Engineer: A phenylalanine, next to a second one in a glycine-rich loop, marks this site on a FeoA family protein. The binder is a nanobody, numbered sequentially along its chain.

Target: MYLASYENDKPCIIENLPDINLLNSLGLRKGSKVSIRSRQFFGGPLVVQIGTRCVAIDKKIAEQIIIKEVH

Starting nanobody: QVQLQESGGGLVQPGGSLRLSCAASGSISSFWYVGWYRQPPGKQREWVATILNNGQTVYADSVKGRFAISRDNAKNTVYLQMNDLKPEDTAVYYCNALEGKTVSWGQGTQVTVSS

The predicted pose of the binder on its target:
């Protein structure tokens, strides 16, 4: 299941992601627990919560991030 | 629900500048984000810029380098500084914000860029 398709406000765990500098600088790694706070309307990015902070992830990059649900 | 009010729109010549304000009825320190959008005449609303709760800013490609979003927590206001304005920037500009799980929208302010 891809991060870009996951429902808002439901936690998930990153299972796989592309090895690119942007994601590394945002602190996204395999095993990170994240949730989608918002999808910016009308073509904007995903706003993703990691702990107490939020980051913006481009939709095309979020389509390459594989997640699993949390029980 | 927080209320948002845009202001600062107007008529400006190409190459000019405007600063839009998005004033909140309450504290903006609890917002997850504040975003700016615009609706050009006869077109659908489109995303322009977002400022996140950690101060990070992101912009649509069409406005990068010309627009700057900022916030002033003491005044509970978010700004959109628009420089080097072009006729294609003509639109009604809206702000929105996420607090908790609730998205609130402003009523919009008209920006017209015309020679």
């Amino acid at each position: 299941m891809y991060l870009a398709s996951y429902e808002n406000d439901k936690p998930c765990i990153i299972e796989n992601l592309p090895d690119i500098n942007l994601l590394n600088s945002l602190g996204l790694r395999k095993g990170s627990k994240v949730s989608i706070r918002s999808r910016q309307f009308f073509g904007g990015p995903l706003v993703v919560q990691i702990g107490t902070r939020c980051v913006a992830i481009d939709k095309k990059i979020a389509e390459q991030i594989i997640i699993k649900e949390v029980h | 629900q927080v209320q948002l009010q845009e202001s600062g729109g107007g008529l400006v010549q190409p190459g000019g500048s405007l600063r839009l304000s998005c004033a909140a009825s309450g504290s903006i320190s609890s917002f997850w984000y504040v975003g700016w959008y615009r609706q050009p005449p006869g077109k659908q609303r489109e995303w322009v810029a977002t400022i996140l709760n950690n101060g990070q800013t992101v912009y649509a490609d069409s406005v990068k380098g010309r627009f700057a979003i900022s916030r002033d927590n003491a005044k509970n206001t978010v700004y959109l500084q628009m420089n080097d304005l072009k006729p294609e920037d003509t639109a009604v500009y809206y702000c929105n914000a996420l607090e908790g799980k609730t998205v609130s929208w402003g009523q919009g302010t008209q920006v017209t860029v015309s020679s």

Analyst: That is the target's Phe41, which lies against the nanobody's framework. All structures and outcomes here are computed, with none measured.

Engineer: The binder's Asn96, in CDR3, grazes Phe41. Does leucine in its place favour binding?

Analyst: It is predicted to make no difference. Leucine rests against the ring, but contacts with the target's Ser38, Val47 and Cys54 disappear, perhaps cancelling the gain.

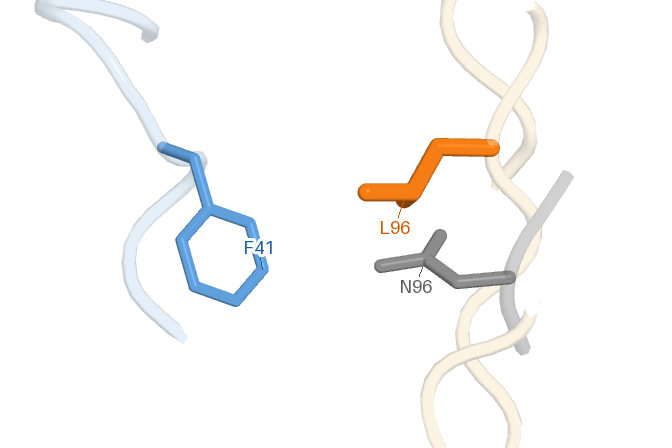
Leucine in place of Asn96 near Phe41, with the old side chain gray, the new one orange and target residues blue. Throughout, dashed lines are the polar contacts of just the one model drawn; some don't hold up in repeat predictions, and the text doesn't count them.

Engineer: The binder's Leu52, in CDR2, covers the target's Val47, Val55 and Ala56. Would a tryptophan variant outcompete the running best?

Analyst: No, it is expected to lose. No reliable pose emerges, though the double ring may be too bulky for this patch.

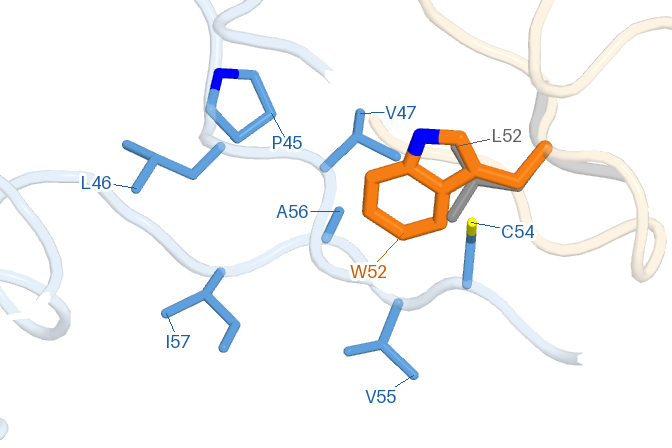
Tryptophan in place of Leu52, overlaid on the earlier pose near Val47, Val55 and Ala56.

Engineer: The binder's Val103, in CDR3, leans on Phe41. Is isoleucine there an improvement?

Analyst: Predicted binding is neither better nor worse. The substitution keeps the branched, hydrophobic character, but the pose is too uncertain to interpret.

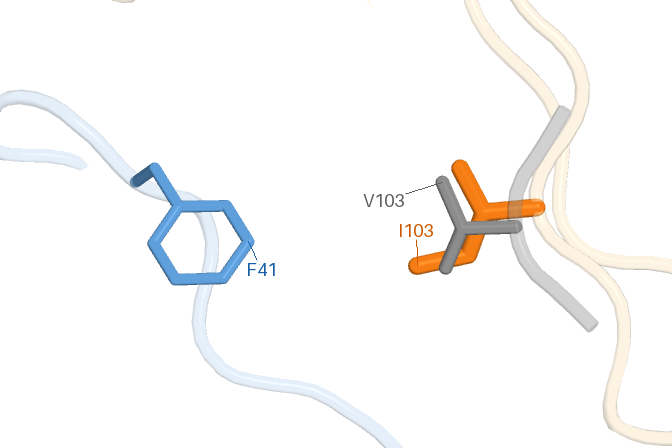
Isoleucine in place of Val103, beside Phe41.

Engineer: Tell me what arginine in place of that same Val103 does to affinity.

Analyst: It lowers predicted affinity. The pose is again unsettled; a long, charged side chain probably suits the phenyl ring less well than a compact hydrocarbon.

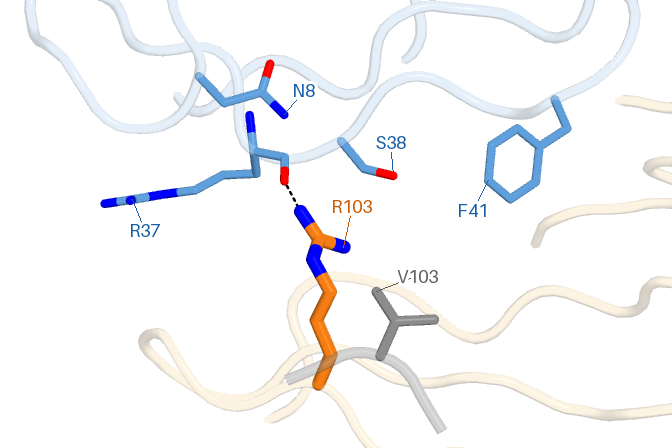
Arginine in place of Val103, with Arg37, Ser38 and Phe41.

Engineer: Back at Leu52 and its hydrophobic patch, does asparagine favour or disfavour binding?

Analyst: It disfavours binding in the prediction. There is no trustworthy pose, but burying an amide against those nonpolar side chains could be costly.

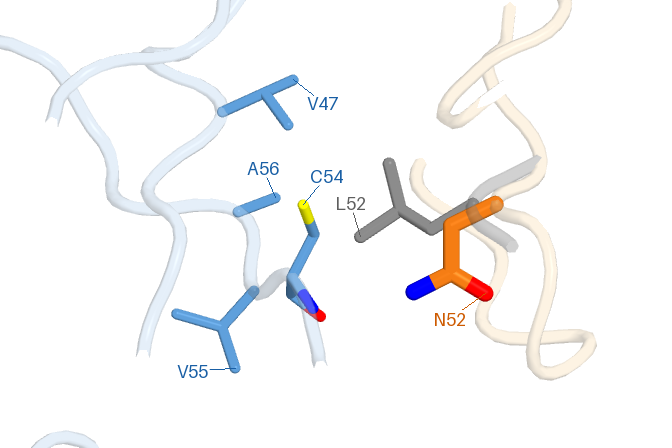
Asparagine in place of Leu52, overlaid on the earlier pose near Val47, Val55 and Ala56.

Engineer: The binder's Tyr33, in CDR1, hydrogen-bonds to the target's Ser38 and lies against it and Gln40. Would arginine there outcompete the running best?

Analyst: Plausibly not; they are modelled as evenly matched. Arginine forms a salt bridge with the target's Asp9 and bonds to its Arg37 backbone. However, the pose shifts and the binder's Trp47 loses its backbone bond to the target's Phe42, suggesting a trade.

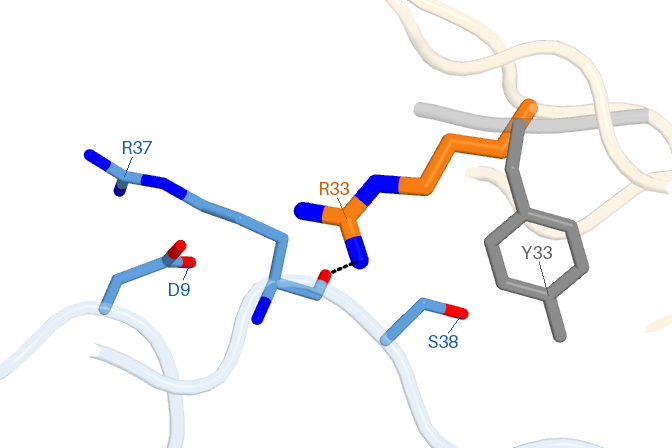
Arginine in place of Tyr33, with the old binder overlaid on the new pose near Asp9, Arg37 and Ser38.

Engineer: Take threonine in place of Leu52 on its patch, plus valine in place of the binder's Leu98, which touches Arg37 from CDR3. An improvement?

Analyst: No, computed binding holds level. Threonine meets the target's Cys54 and Val55 and bonds to the Cys54 backbone, while valine finds no stable partner. Neighbouring hydrogen bonds come and go, and the two effects cannot be separated.

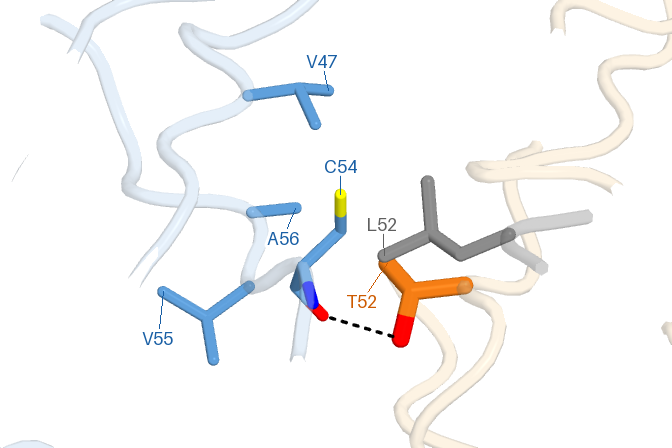
Threonine in place of Leu52, with Val47, Cys54, Val55 and Ala56.

Engineer: The binder's Gly100, in CDR3, bonds to Arg37 through its backbone. What does asparagine there do to affinity?

Analyst: It leaves predicted affinity about unchanged. Without a dependable pose, the contacts offer no explanation.

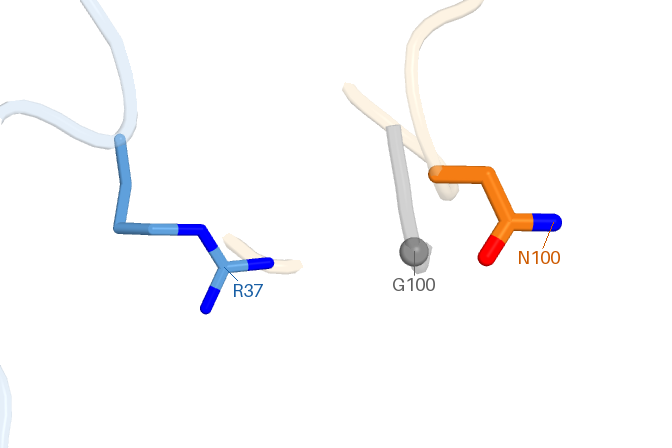
Asparagine in place of Gly100, near Arg37.

Engineer: In CDR2, Thr50 hydrogen-bonds to Gln40, and Asn53 brushes the target's Thr52 and Cys54. Do aspartate in place of Thr50 and lysine in place of Asn53 together favour binding?

Analyst: They are predicted to disfavour it, and the pose is unresolved. Burying aspartate's charge may be expensive, but either substitution could be responsible.

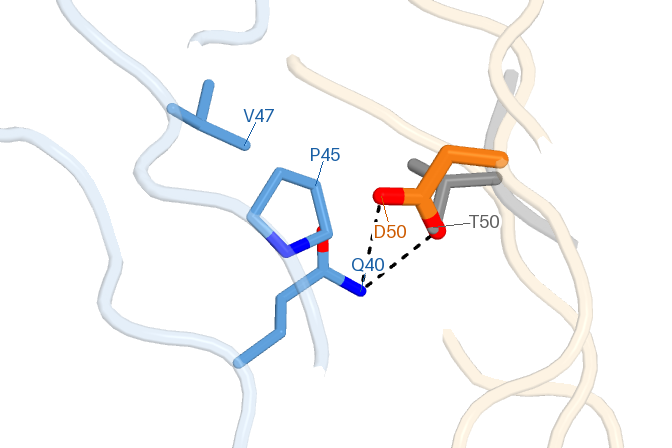
Aspartate in place of Thr50, with Gln40, Pro45 and Val47.

Engineer: Would tryptophan alone in place of that lightly engaged Asn53 outcompete the running best?

Analyst: Plausibly not; the prediction is a tie. Its placement is uncertain, but this position may be peripheral enough to tolerate bulk.

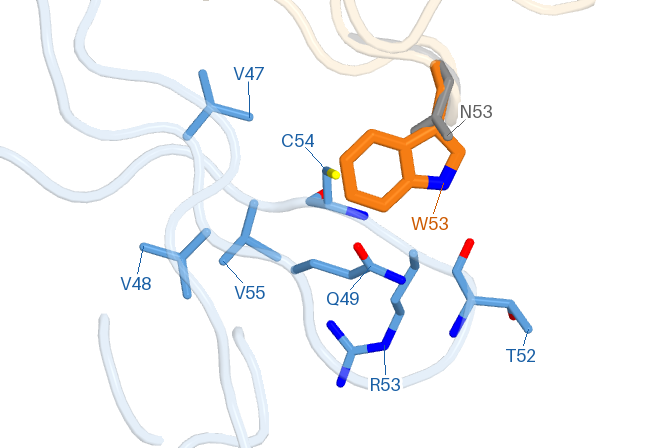
Tryptophan in place of Asn53, overlaid on the earlier pose near the target's Thr52, Arg53 and Cys54.

Engineer: The binder's Val58, in CDR2, sits on Ala56. Is isoleucine there an improvement?

Analyst: Yes, a predicted improvement, and this variant becomes the running best. Isoleucine keeps Ala56 and reaches the target's Pro45. The extra carbon probably buries more nonpolar surface, outweighing the loss of Tyr33's bond to Ser38.

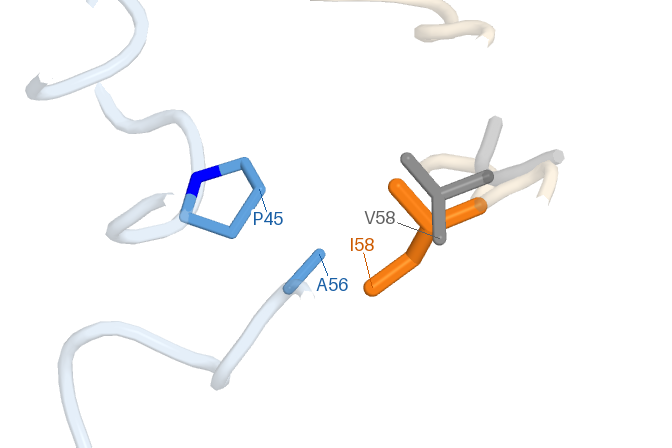
Isoleucine in place of Val58, with Pro45 and Ala56.

Engineer: The binder's Asn54, in CDR2, hydrogen-bonds to the target's Cys54 backbone. Tell me what serine there does to affinity.

Analyst: It lowers the expected affinity. Serine keeps that bond and Tyr33 regains Ser38, so the contacts do not account for the drop.

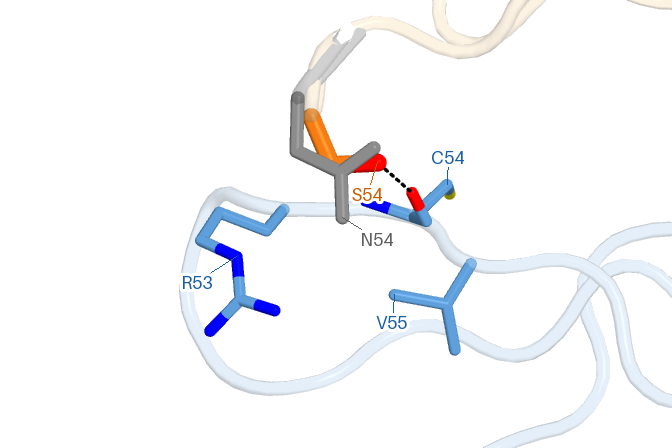
Serine in place of Asn54, with the old binder overlaid on the new pose near the target's Arg53, Cys54 and Val55.

Engineer: In CDR3, Leu98 now only skims Arg37 and Ser38, and Lys101 hardly reaches Asp9. Do glutamate in place of Leu98 and arginine in place of Lys101 favour binding?

Analyst: They favour it in the prediction, and both join the running best. Arginine forms a salt bridge with Asp9, lies along Arg37 despite their like charges, and bonds to its backbone. Glutamate only brushes Ser38, though it may offset the nearby positive charge. Neither can be credited alone.

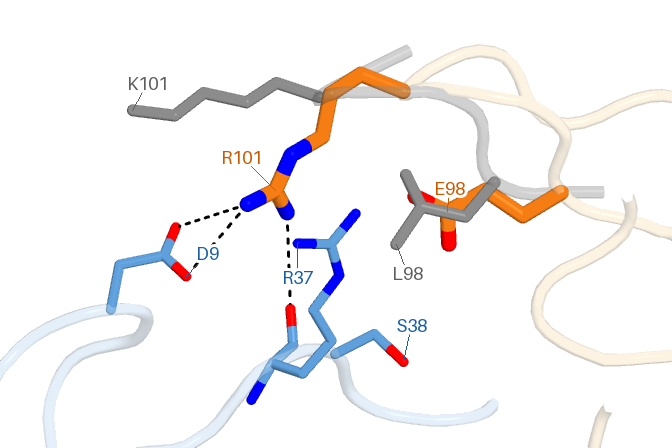
Glutamate in place of Leu98 and arginine in place of Lys101, with Asp9, Arg37 and Ser38.

Engineer: The binder's Trp32, in CDR1, rests on Arg37. Would a leucine variant outcompete the running best?

Analyst: Yes, by a large predicted margin, so it takes over. Leucine touches both Arg37 and Val47, and the binder's Glu98 gains a hydrogen bond to Ser38. The smaller side chain plausibly fits between the target's strands, letting CDR3 settle too.

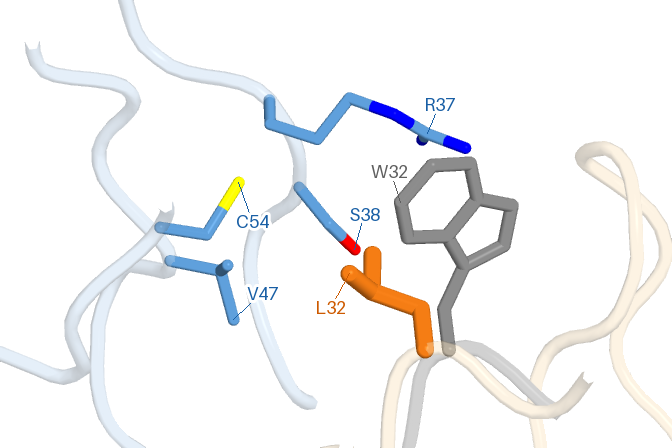
Leucine in place of Trp32, with Arg37, Ser38 and Val47.

Engineer: Tyr33 now lies against Gln40. Does tryptophan there represent an improvement?

Analyst: No, modelled binding stays about the same. Tryptophan keeps Gln40 and bonds to Ser38. Possibly offsetting that, Leu32 leaves Val47, and a salt bridge between the binder's Asp61 and the target's Lys60 breaks.

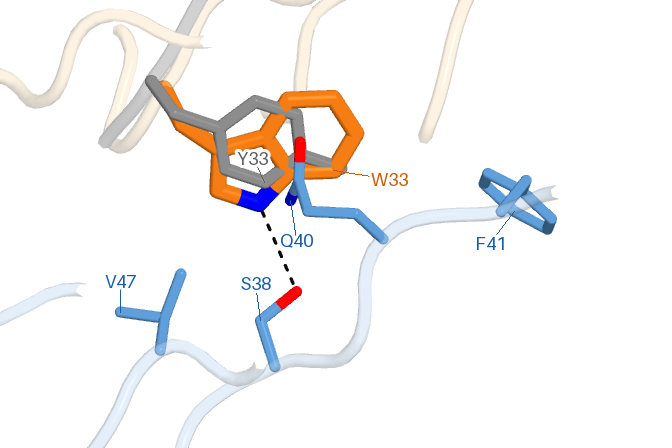
Tryptophan in place of Tyr33, with Ser38, Gln40 and Phe41.

Engineer: And what does threonine in place of Tyr33, against Gln40, do to affinity?

Analyst: It leaves computed affinity much as it is. Threonine still touches Gln40, although the Asp61 bridge is again missing. Apparently this position needs no ring.

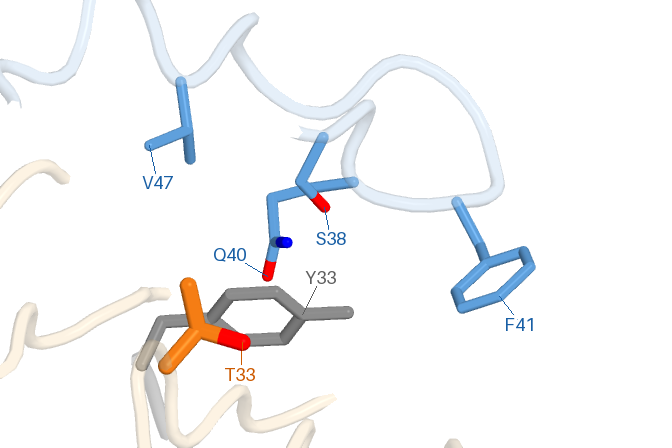
Threonine in place of Tyr33, with Ser38, Gln40 and Phe41.

Engineer: Leu52 still covers Val47, Val55 and Ala56. Does tyrosine there favour or disfavour binding?

Analyst: Neither, by the prediction. Tyrosine keeps Val47 and Ala56, reaches Pro45 and bonds to Gln40. It gives up Val55, while the binder's Ile58 loses the target's Asp58, so the exchange seems even.

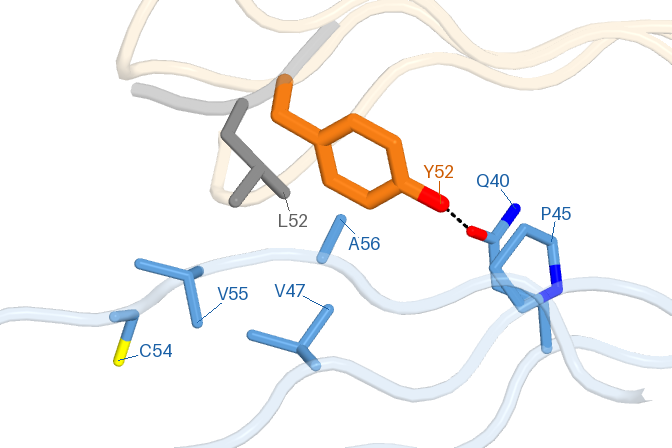
Tyrosine in place of Leu52, with Gln40, Pro45, Val47 and Ala56.

Engineer: Which design comes out best overall?

Analyst: The one carrying Leu32, Ile58, Glu98 and Arg101. Its predicted binding is far better than the starting design's, with a confidently modelled interface.

Final nanobody: QVQLQESGGGLVQPGGSLRLSCAASGSISSFLYVGWYRQPPGKQREWVATILNNGQTIYADSVKGRFAISRDNAKNTVYLQMNDLKPEDTAVYYCNAEEGRTVSWGQGTQVTVSS

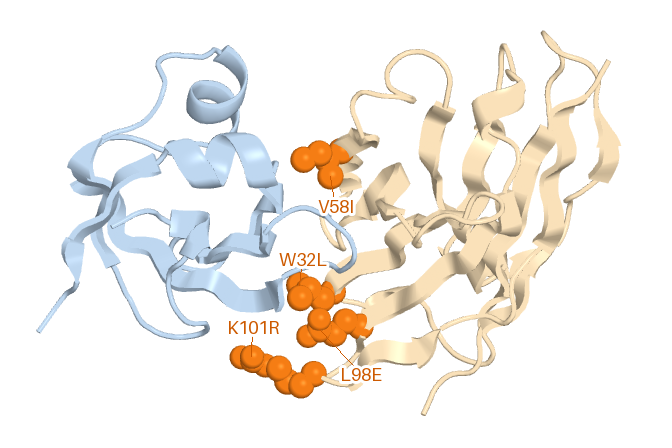
The final complex, with the target pale blue, the binder pale orange and the substituted side chains as orange spheres.

Engineer: What does this target want from a binder?

Analyst: The predictions favour a hydrophobic cradle for its Phe41 and Phe42, supplied by the binder's Tyr37, Arg45's long chain, Val103 and Trp105, with Trp47 bonding to the loop's backbone. Over its Pro45, Val47, Val55 and Ala56, they favour medium-sized branched side chains: the binder's Leu32, Leu52 and Ile58.

Polar partners complete the modelled interface. The binder's Thr50 bonds to Gln40 and its Asn54 to the Cys54 backbone, while Glu98 pairs with Arg37, Arg101 with Asp9 and Asp61 with Lys60. Binder position 33 looks permissive. The predictions argue against tryptophan at binder positions 32 and 52, asparagine at 52, serine at 54, arginine at 103, and aspartate at 50 combined with lysine at 53.